The target is an archaeal DUF302 domain-containing protein.

Target sequence: MNQSKIFFKETNKSTDEIVKRIKELAKEFGFIVRYNTNMVEEYKTHNVDVRPDMKYRTIMLCIPQKAYNSVISNSKRASLIMPKQISIYKDKDTKKTIISHLMIGSDFLKEVLPDDEMVQKSIPASCKKVVELIKLI

Starting nanobody, numbered sequentially along the chain: EVQLVESGGGLVQPGGSLRLSCAASGYTVSDWRNGWYRQAPGKGREFVAAIRSDGDTSYADSVKGRFTISRDNSKNTVYLQMNSLRAEDTAVYYCAASPEGYYESPYWGQGTQVTVSS

Predicted complex (target, then binder):
């Protein structure tokens, strides 16, 4: 996993069904669900006029002790200690629900943190684990 | 070496029918996502129809019930059957293909012109 890619999976399940399933699977994978955000409501709170049929959720998965240990071992990781985010978005064109995750590859990490060989391996491995979770939905 | 070649465009009267073909090479159409997009003069390219590797299909609201995407795996070809054509269907139609599971730039054909006029 040298190259960064966006993994996606399409489904006819609703965004609510997918959020529920992710919460169940997170427990099995040892993740905590940190943030479960309804992006449509966030936009409306800030006076954005959203499409009536828009569905968009974001969920952050975290292992808090690992995240904490990682950032205190190298403060430069603070910009890269990204929550393991899953995006759940109803596609305007196809009407399918898309579950997606940005998989950060080692090439990008070597570019931005060339001296941190551990993060160059650990972040790609964590992204792969999130994709394994998504495939079970 | 992925190549997509559209054919079957032309001039047709409103209410008429037309079938577009997309001959694919360099990949197997049943293994990938295949779709049709269109671009009217002065507008952006818009989604028309898609068929996924498992055969599942999707259509833009503006064409549902009138257009059908299909494929013939023995000919490695994707089709768009267009019925009940309207003036607003006038556009250059492009076929597109991409692998499943990861976003990347699709491969595009050169386009074929469809003109709906009395």
């Amino acid at each position: 996993m040298n190259q960064s890619k966006i993994f996606f999976k399409e489904t006819n399940k609703s965004t609510d069904e997918i959020v529920k399933r992710i919460k169940e699977l997170a427990k099995e994978f040892g993740f905590i669900v940190r943030y479960n955000t309804n992006m449509v409501e966030e936009y409306k709170t800030h006076n954005v006029d959203v499409r009536p049929d828009m569905k968009y959720r974001t969920i952050m998965l975290c292992i808090p002790q690992k995240a904490y240990n990682s950032v205190i071992s190298n403060s430069k990781r603070a910009s890269l200690i990204m929550p393991k985010q899953i995006s759940i978005y109803k596609d305007k064109d196809t009407k399918k629900t898309i579950i997606s995750h940005l998989m950060i590859g080692s090439d990008f990490l070597k570019e931005v943190l060339p001296d941190d060989e551990m993060v160059q391996k650990s972040i790609p491995a964590s992204c792969k684990k999130v994709v394994e979770l998504i495939k079970l939905i | 070496e992925v190549q997509l070649v559209e054919s079957g465009g032309g001039l047709v009267q409103p209410g008429g029918s037309l079938r577009l073909s997309c001959a694919a090479s360099g990949y197997t159409v049943s293994d990938w996502r295949n779709g049709w997009y269109r671009q009217a003069p002065g507008k952006g390219r818009e989604f028309v129809a898609a068929i996924r590797s498992d055969g599942d299909t999707s259509y833009a609201d503006s064409v549902k019930g009138r257009f059908t995407i299909s494929r013939d795996n023995s000919k490695n070809t994707v089709y768009l059957q267009m019925n009940s054509l309207r003036a607003e269907d006038t556009a250059v139609y492009y076929c597109a293909a991409s692998p499943e599971g990861y976003y990347e730039s699709p491969y595009w054909g050169q386009g074929t012109q469809v003109t709906v006029s009395s």

Every structure and binding outcome described here was computed rather than measured.

The first round paired R33T with Y59I. In the binder's CDR1, Arg33 lay against target Phe8 and formed a salt bridge with Glu10, while Tyr59 in CDR2 grazed target Asp93. The pair helped predicted binding and became the incumbent. Neither new residue kept a steady contact, but binder Ser58 gained a hydrogen bond to the backbone of target Thr94, and binder Arg52 drew near the like-charged target Lys96. CDR2 may have settled differently, though neither swap could be credited alone.

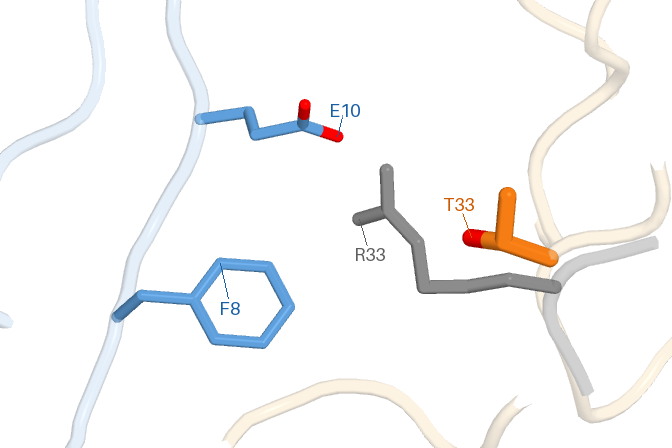
R33T beside target Phe8 and Glu10, with the old side chain gray, the new one orange and target residues blue. The close-ups each come from a single predicted structure, whose polar contacts are dashed; only those that persist from model to model count as bonds in the text.

Round two tried G101A in CDR3, where glycine made a backbone-to-backbone hydrogen bond with target Phe8. What the swap produced was much weaker predicted binding, and it was discarded. No reliable pose emerged. The pairing may have depended on a backbone shape that glycine adopts most easily.

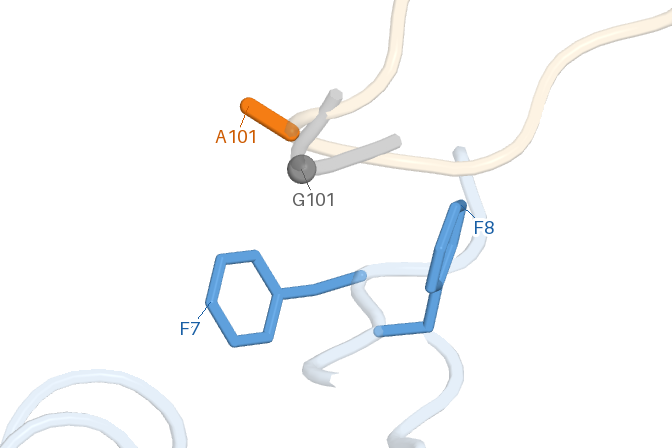
G101A beside target Phe7 and Phe8.

G101E next replaced the same glycine opposite target Phe8. The computed binding call was a large loss, and the binder could not be placed with confidence. Glutamate added bulk and charge, but since alanine had also fared badly, losing glycine seemed the common cause.

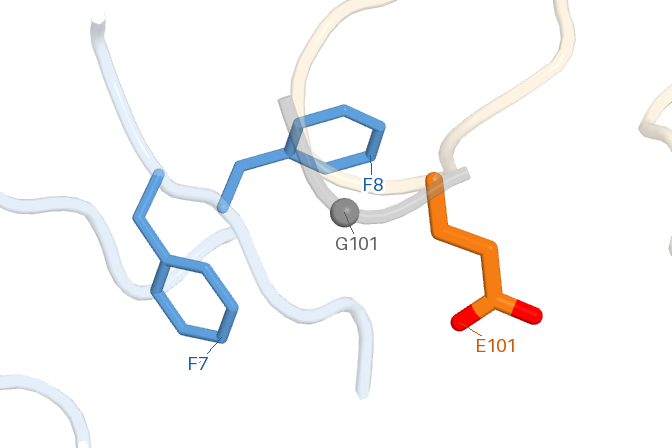
G101E laid onto the earlier design's pose, near target Phe7 and Phe8.

Round four made R52Y in CDR2. The arginine rested against target Glu10 and Lys96, forming a salt bridge with the former. In this variant, predicted recognition improved, and it became the incumbent. Tyrosine lay against both residues, and binder Asp56 gained a hydrogen bond to target Asn12. A neutral ring probably suited this patch of mixed charge, keeping the packing without repelling the lysine.

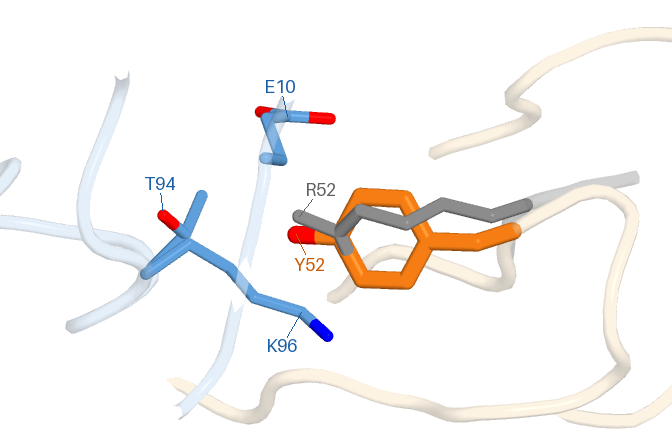
R52Y among target Glu10, Thr94 and Lys96.

S58T and I59V came together in round five. Binder Ser58 touched target Thr94 and hydrogen-bonded to its backbone, while binder Ile59 had no lasting partner. Where these swaps were made, modelled affinity slipped, so neither was kept. Threonine touched target Thr94 and Lys96 but lacked the hydrogen bond, and valine stayed disengaged. The missing bond was a plausible cause, though the swaps were not separated.

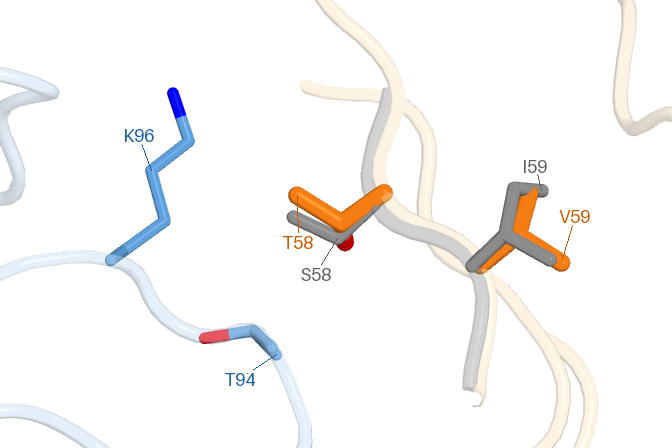
S58T and I59V with target Thr94 and Lys96.

Round six combined D56S with E104I. Binder Asp56 held target Asn12 by a hydrogen bond and Lys96 by a salt bridge, whereas Glu104 in CDR3 made no regular contact. Carrying both swaps, the binder was expected to attach far less firmly, and the incumbent stood. No dependable pose was found. Serine could not supply the salt bridge, but the other swap might also have mattered.

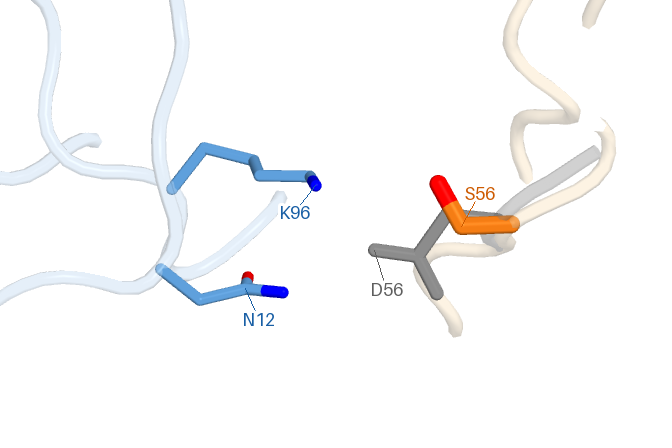
D56S laid onto the earlier design's pose, near target Asn12 and Lys96.

Y103L changed a CDR3 tyrosine that paired with the backbone of target Ile6 and leaned on both Ile6 and Phe8. It hurt predicted binding badly and was dropped. The complex had no convincing arrangement, suggesting that a branched hydrophobic group could not stand in for the flat ring.

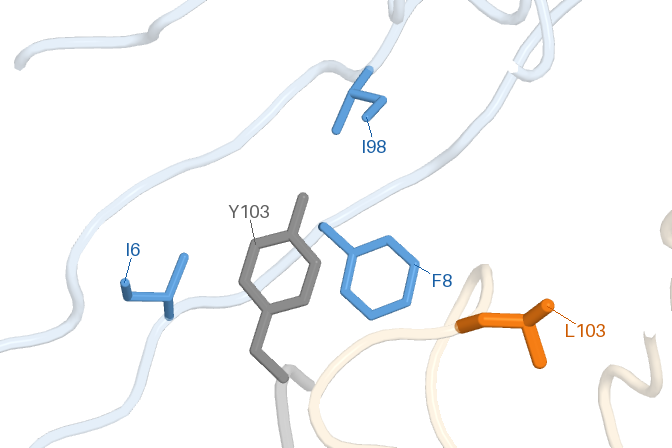
Y103L laid onto the earlier design's pose, near target Ile6, Phe8 and Ile98.

In round eight, E100D shortened a CDR3 glutamate that only brushed target Phe8. It produced weaker predicted binding, so glutamate stayed. Aspartate brushed the same residue, and the contacts did not explain the difference.

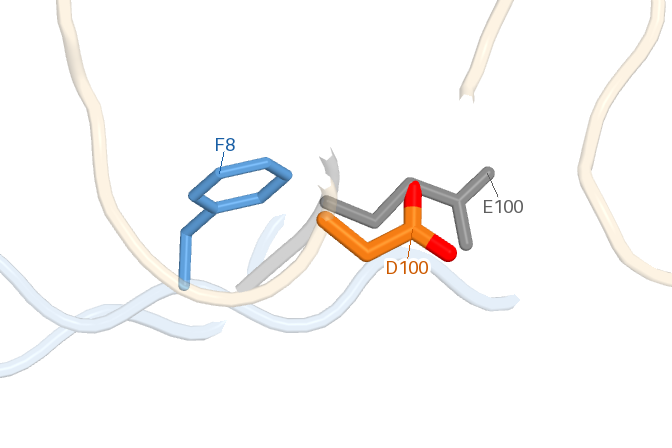
E100D beside target Phe8.

Round nine joined D56S to E100Q, changing the binder's link to target Asn12 and Lys96 and its light contact with target Phe8. The computed call was a large loss, with no trustworthy pose. Two rejected variants now shared D56S, which implicated the aspartate without isolating it.

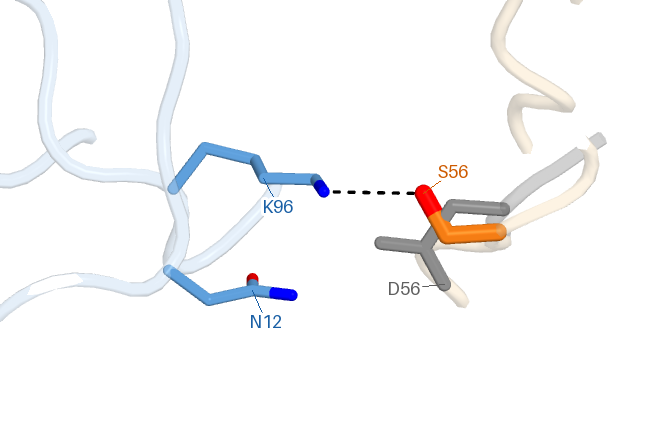
D56S beside target Asn12 and Lys96.

P99Y replaced a CDR3 proline that skimmed target Phe8. In this variant, predicted recognition was far poorer than in the incumbent. The new tyrosine found no steady partner, and binder Tyr102 lost a contact with target Met1. Proline's rigid ring may have been shaping the loop for its neighbors.

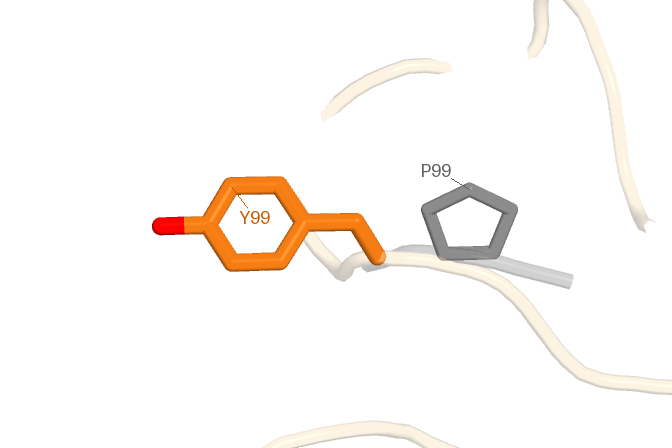
P99Y, with no target residue close enough to be drawn.

Round eleven used Y103W to enlarge the binder ring lying on target Ile6 and Phe8. Modelled affinity fell steeply, no clear pose remained, and tyrosine was retained. Aromatic character alone was apparently insufficient, so size or the hydroxyl may have counted too.

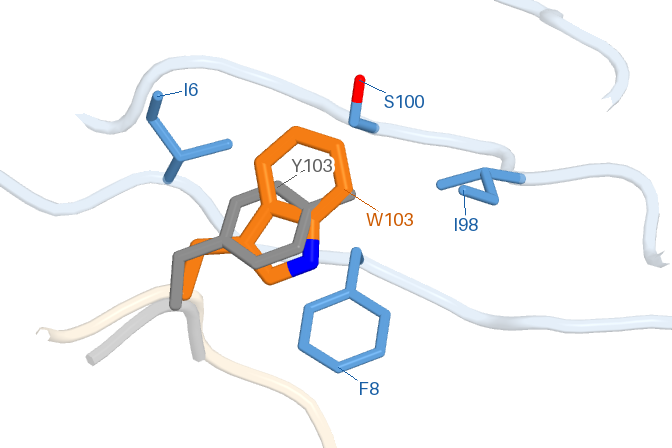
Y103W among target Ile6, Phe8, Ile98 and Ser100.

T33R and Y52I followed. Binder Thr33 grazed target Glu10, while binder Tyr52 covered target Glu10 and Lys96. Carrying the pair, the binder was predicted to attach much less firmly, and both swaps were set aside. Arginine regained its salt bridge to Glu10, but isoleucine scarcely reached that residue, and binder Ser58 lost its hydrogen bond to target Thr94. The restored bridge seemingly could not offset a loosened CDR2.

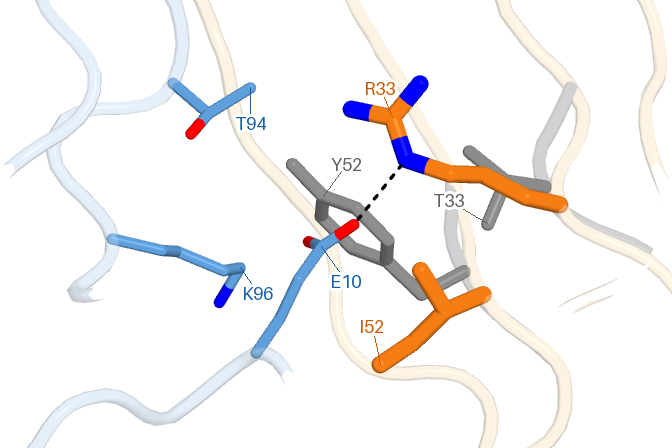
Y52I and T33R with target Glu10, Thr94 and Lys96.

Round thirteen brought T33Y and Y102K. Binder Thr33 lay at the fringe of target Glu10, and Tyr102 in CDR3 nestled against target Met1, Lys5, Phe7 and Met103. The pair hurt predicted binding severely and was rejected. No credible pose resulted. Lysine probably suited that largely nonpolar patch poorly, especially near target Lys5, although the bulkier residue at binder position 33 could have contributed.

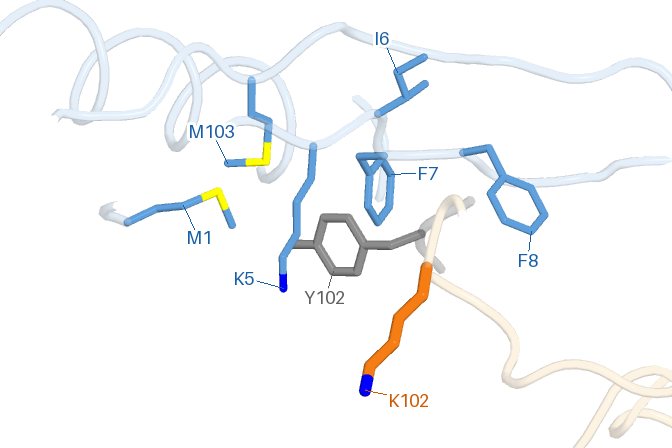
Y102K laid onto the earlier design's pose, near target Met1, Lys5, Phe7 and Met103.

Y103N put a small amide in place of the binder ring over target Ile6 and Phe8. What it produced was far weaker predicted binding, without a settled pose. Aliphatic, larger aromatic and polar replacements had all lost to tyrosine, pointing to a specific fit.

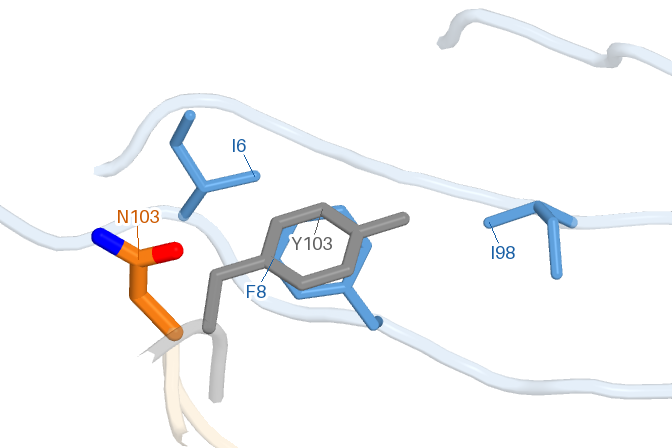
Y103N beside target Ile6, Phe8 and Ile98.

Round fifteen paired S98R with Y102W in CDR3. Ser98 had no steady contact, and Tyr102 lay against target Met1, Lys5, Phe7 and Met103. The computed binding call was a gain, making this the incumbent. Arg98 rested on target Phe8 and formed a salt bridge with Glu10, the role binder Arg33 had originally filled. Trp102 kept the tyrosine's partners and added target Ile6 and Val131. Charge pairing, broader hydrophobic cover or both could have accounted for the gain.

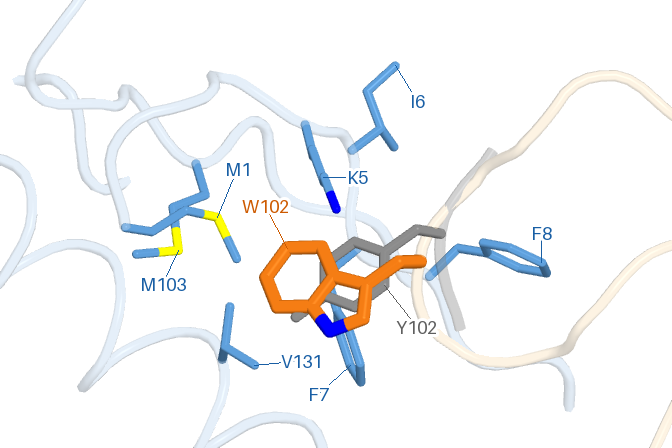
Y102W among target Met1, Lys5, Ile6, Phe7, Met103 and Val131.

Y52R and G101T then altered the binder's ring on target Glu10 and Lys96 and its glycine paired with target Phe8. Predicted recognition was much poorer than in the incumbent. Arginine bridged to Glu10 but sat near the positive Lys96, while threonine kept the backbone bond and touched target Phe7. Binder Asp56 parted from target Asn12, and binder Trp102 from target Val131. Either swap might have shifted the binder's seating.

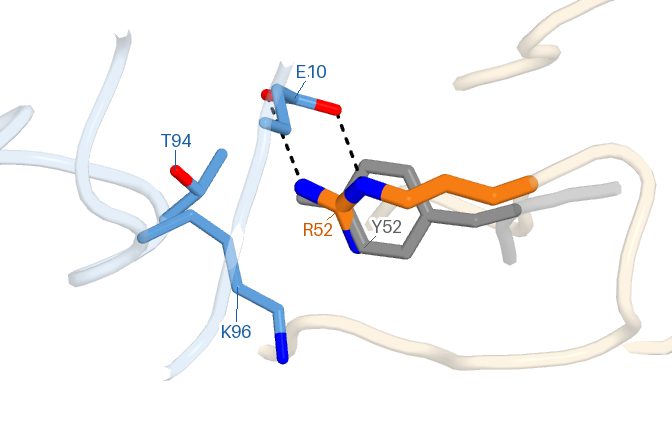
Y52R with target Glu10, Thr94 and Lys96.

Round seventeen made T33S and G101N, at the threonine grazing target Glu10 and the glycine bonded to target Phe8. Modelled affinity dropped sharply, and the incumbent held. Serine had no lasting contact. Asparagine kept the backbone pairing, touched target Phe7 and added a hydrogen bond to the Phe8 backbone. However, binder Glu100 approached the like-charged target Glu10, and binder Trp102 lost target Val131. The local gains may have come at the cost of displacing the loop.

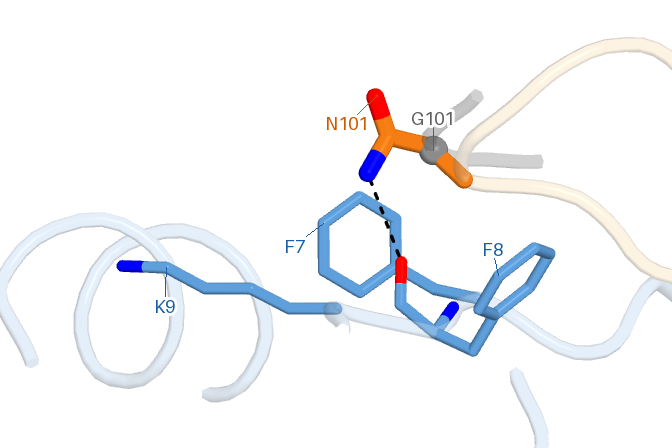
G101N beside target Phe7, Phe8 and Lys9.

Round eighteen made Y52R alone, replacing the tyrosine on target Glu10 and Lys96. Carrying it, the binder was expected to attach far less firmly. Arginine touched both residues and bridged to Glu10, again placing its charge near Lys96. Binder Asp56, Asp61 and Trp102 lost their respective links to target Asn12, Lys95 and Val131. This swap sufficed for a large predicted loss, perhaps because repulsion unsettled the wider interface.

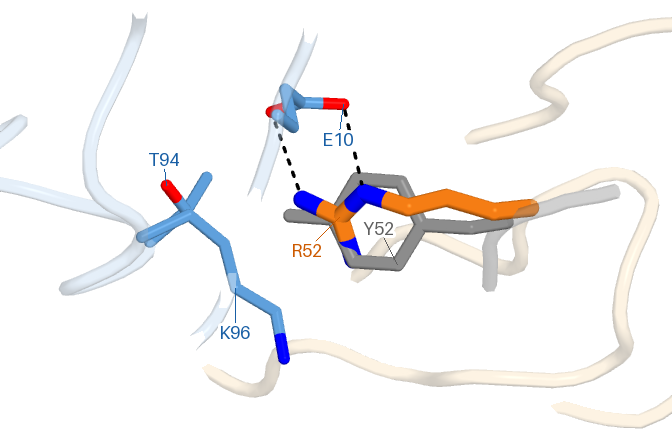
Y52R near target Glu10, Thr94 and Lys96.

The best design came from round fifteen and carried R33T, R52Y, Y59I, S98R and Y102W. It was predicted to bind far better than the starting nanobody, with a confidently modelled interface.

Final sequence: EVQLVESGGGLVQPGGSLRLSCAASGYTVSDWTNGWYRQAPGKGREFVAAIYSDGDTSIADSVKGRFTISRDNSKNTVYLQMNSLRAEDTAVYYCAARPEGWYESPYWGQGTQVTVSS

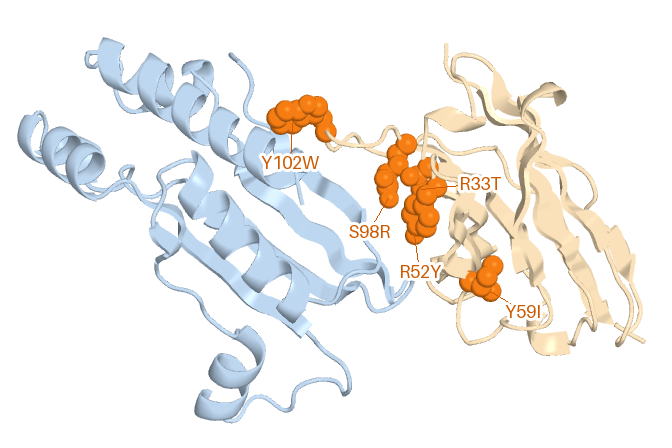
The final complex, with the target pale blue, the binder pale orange and side chains that differ from the start as orange spheres.

Against this target, the predictions favored a CDR3 that paired backbones with the strand bearing Ile6 and Phe8, through binder Gly101 and Tyr103, with Pro99 and Glu100 retained. They also favored, as a pair, a large aromatic at binder position 102 for the patch around target Phe7, Met103 and Val131, and arginine at 98 for target Phe8 and Glu10. In CDR2 they preferred a neutral ring at 52 over target Glu10 and Lys96, probably with aspartate at 56 for target Asn12 and Lys96 and serine at 58 for the target's Thr94 backbone. Framework Phe47 lay on target Asp93 and Thr94, and framework Asp61 bridged to target Lys95, though neither was varied. The predictions argued against giving binder position 101 a side chain, replacing Tyr103 or Pro99, or putting positive charge at 52 and, less certainly, at 102.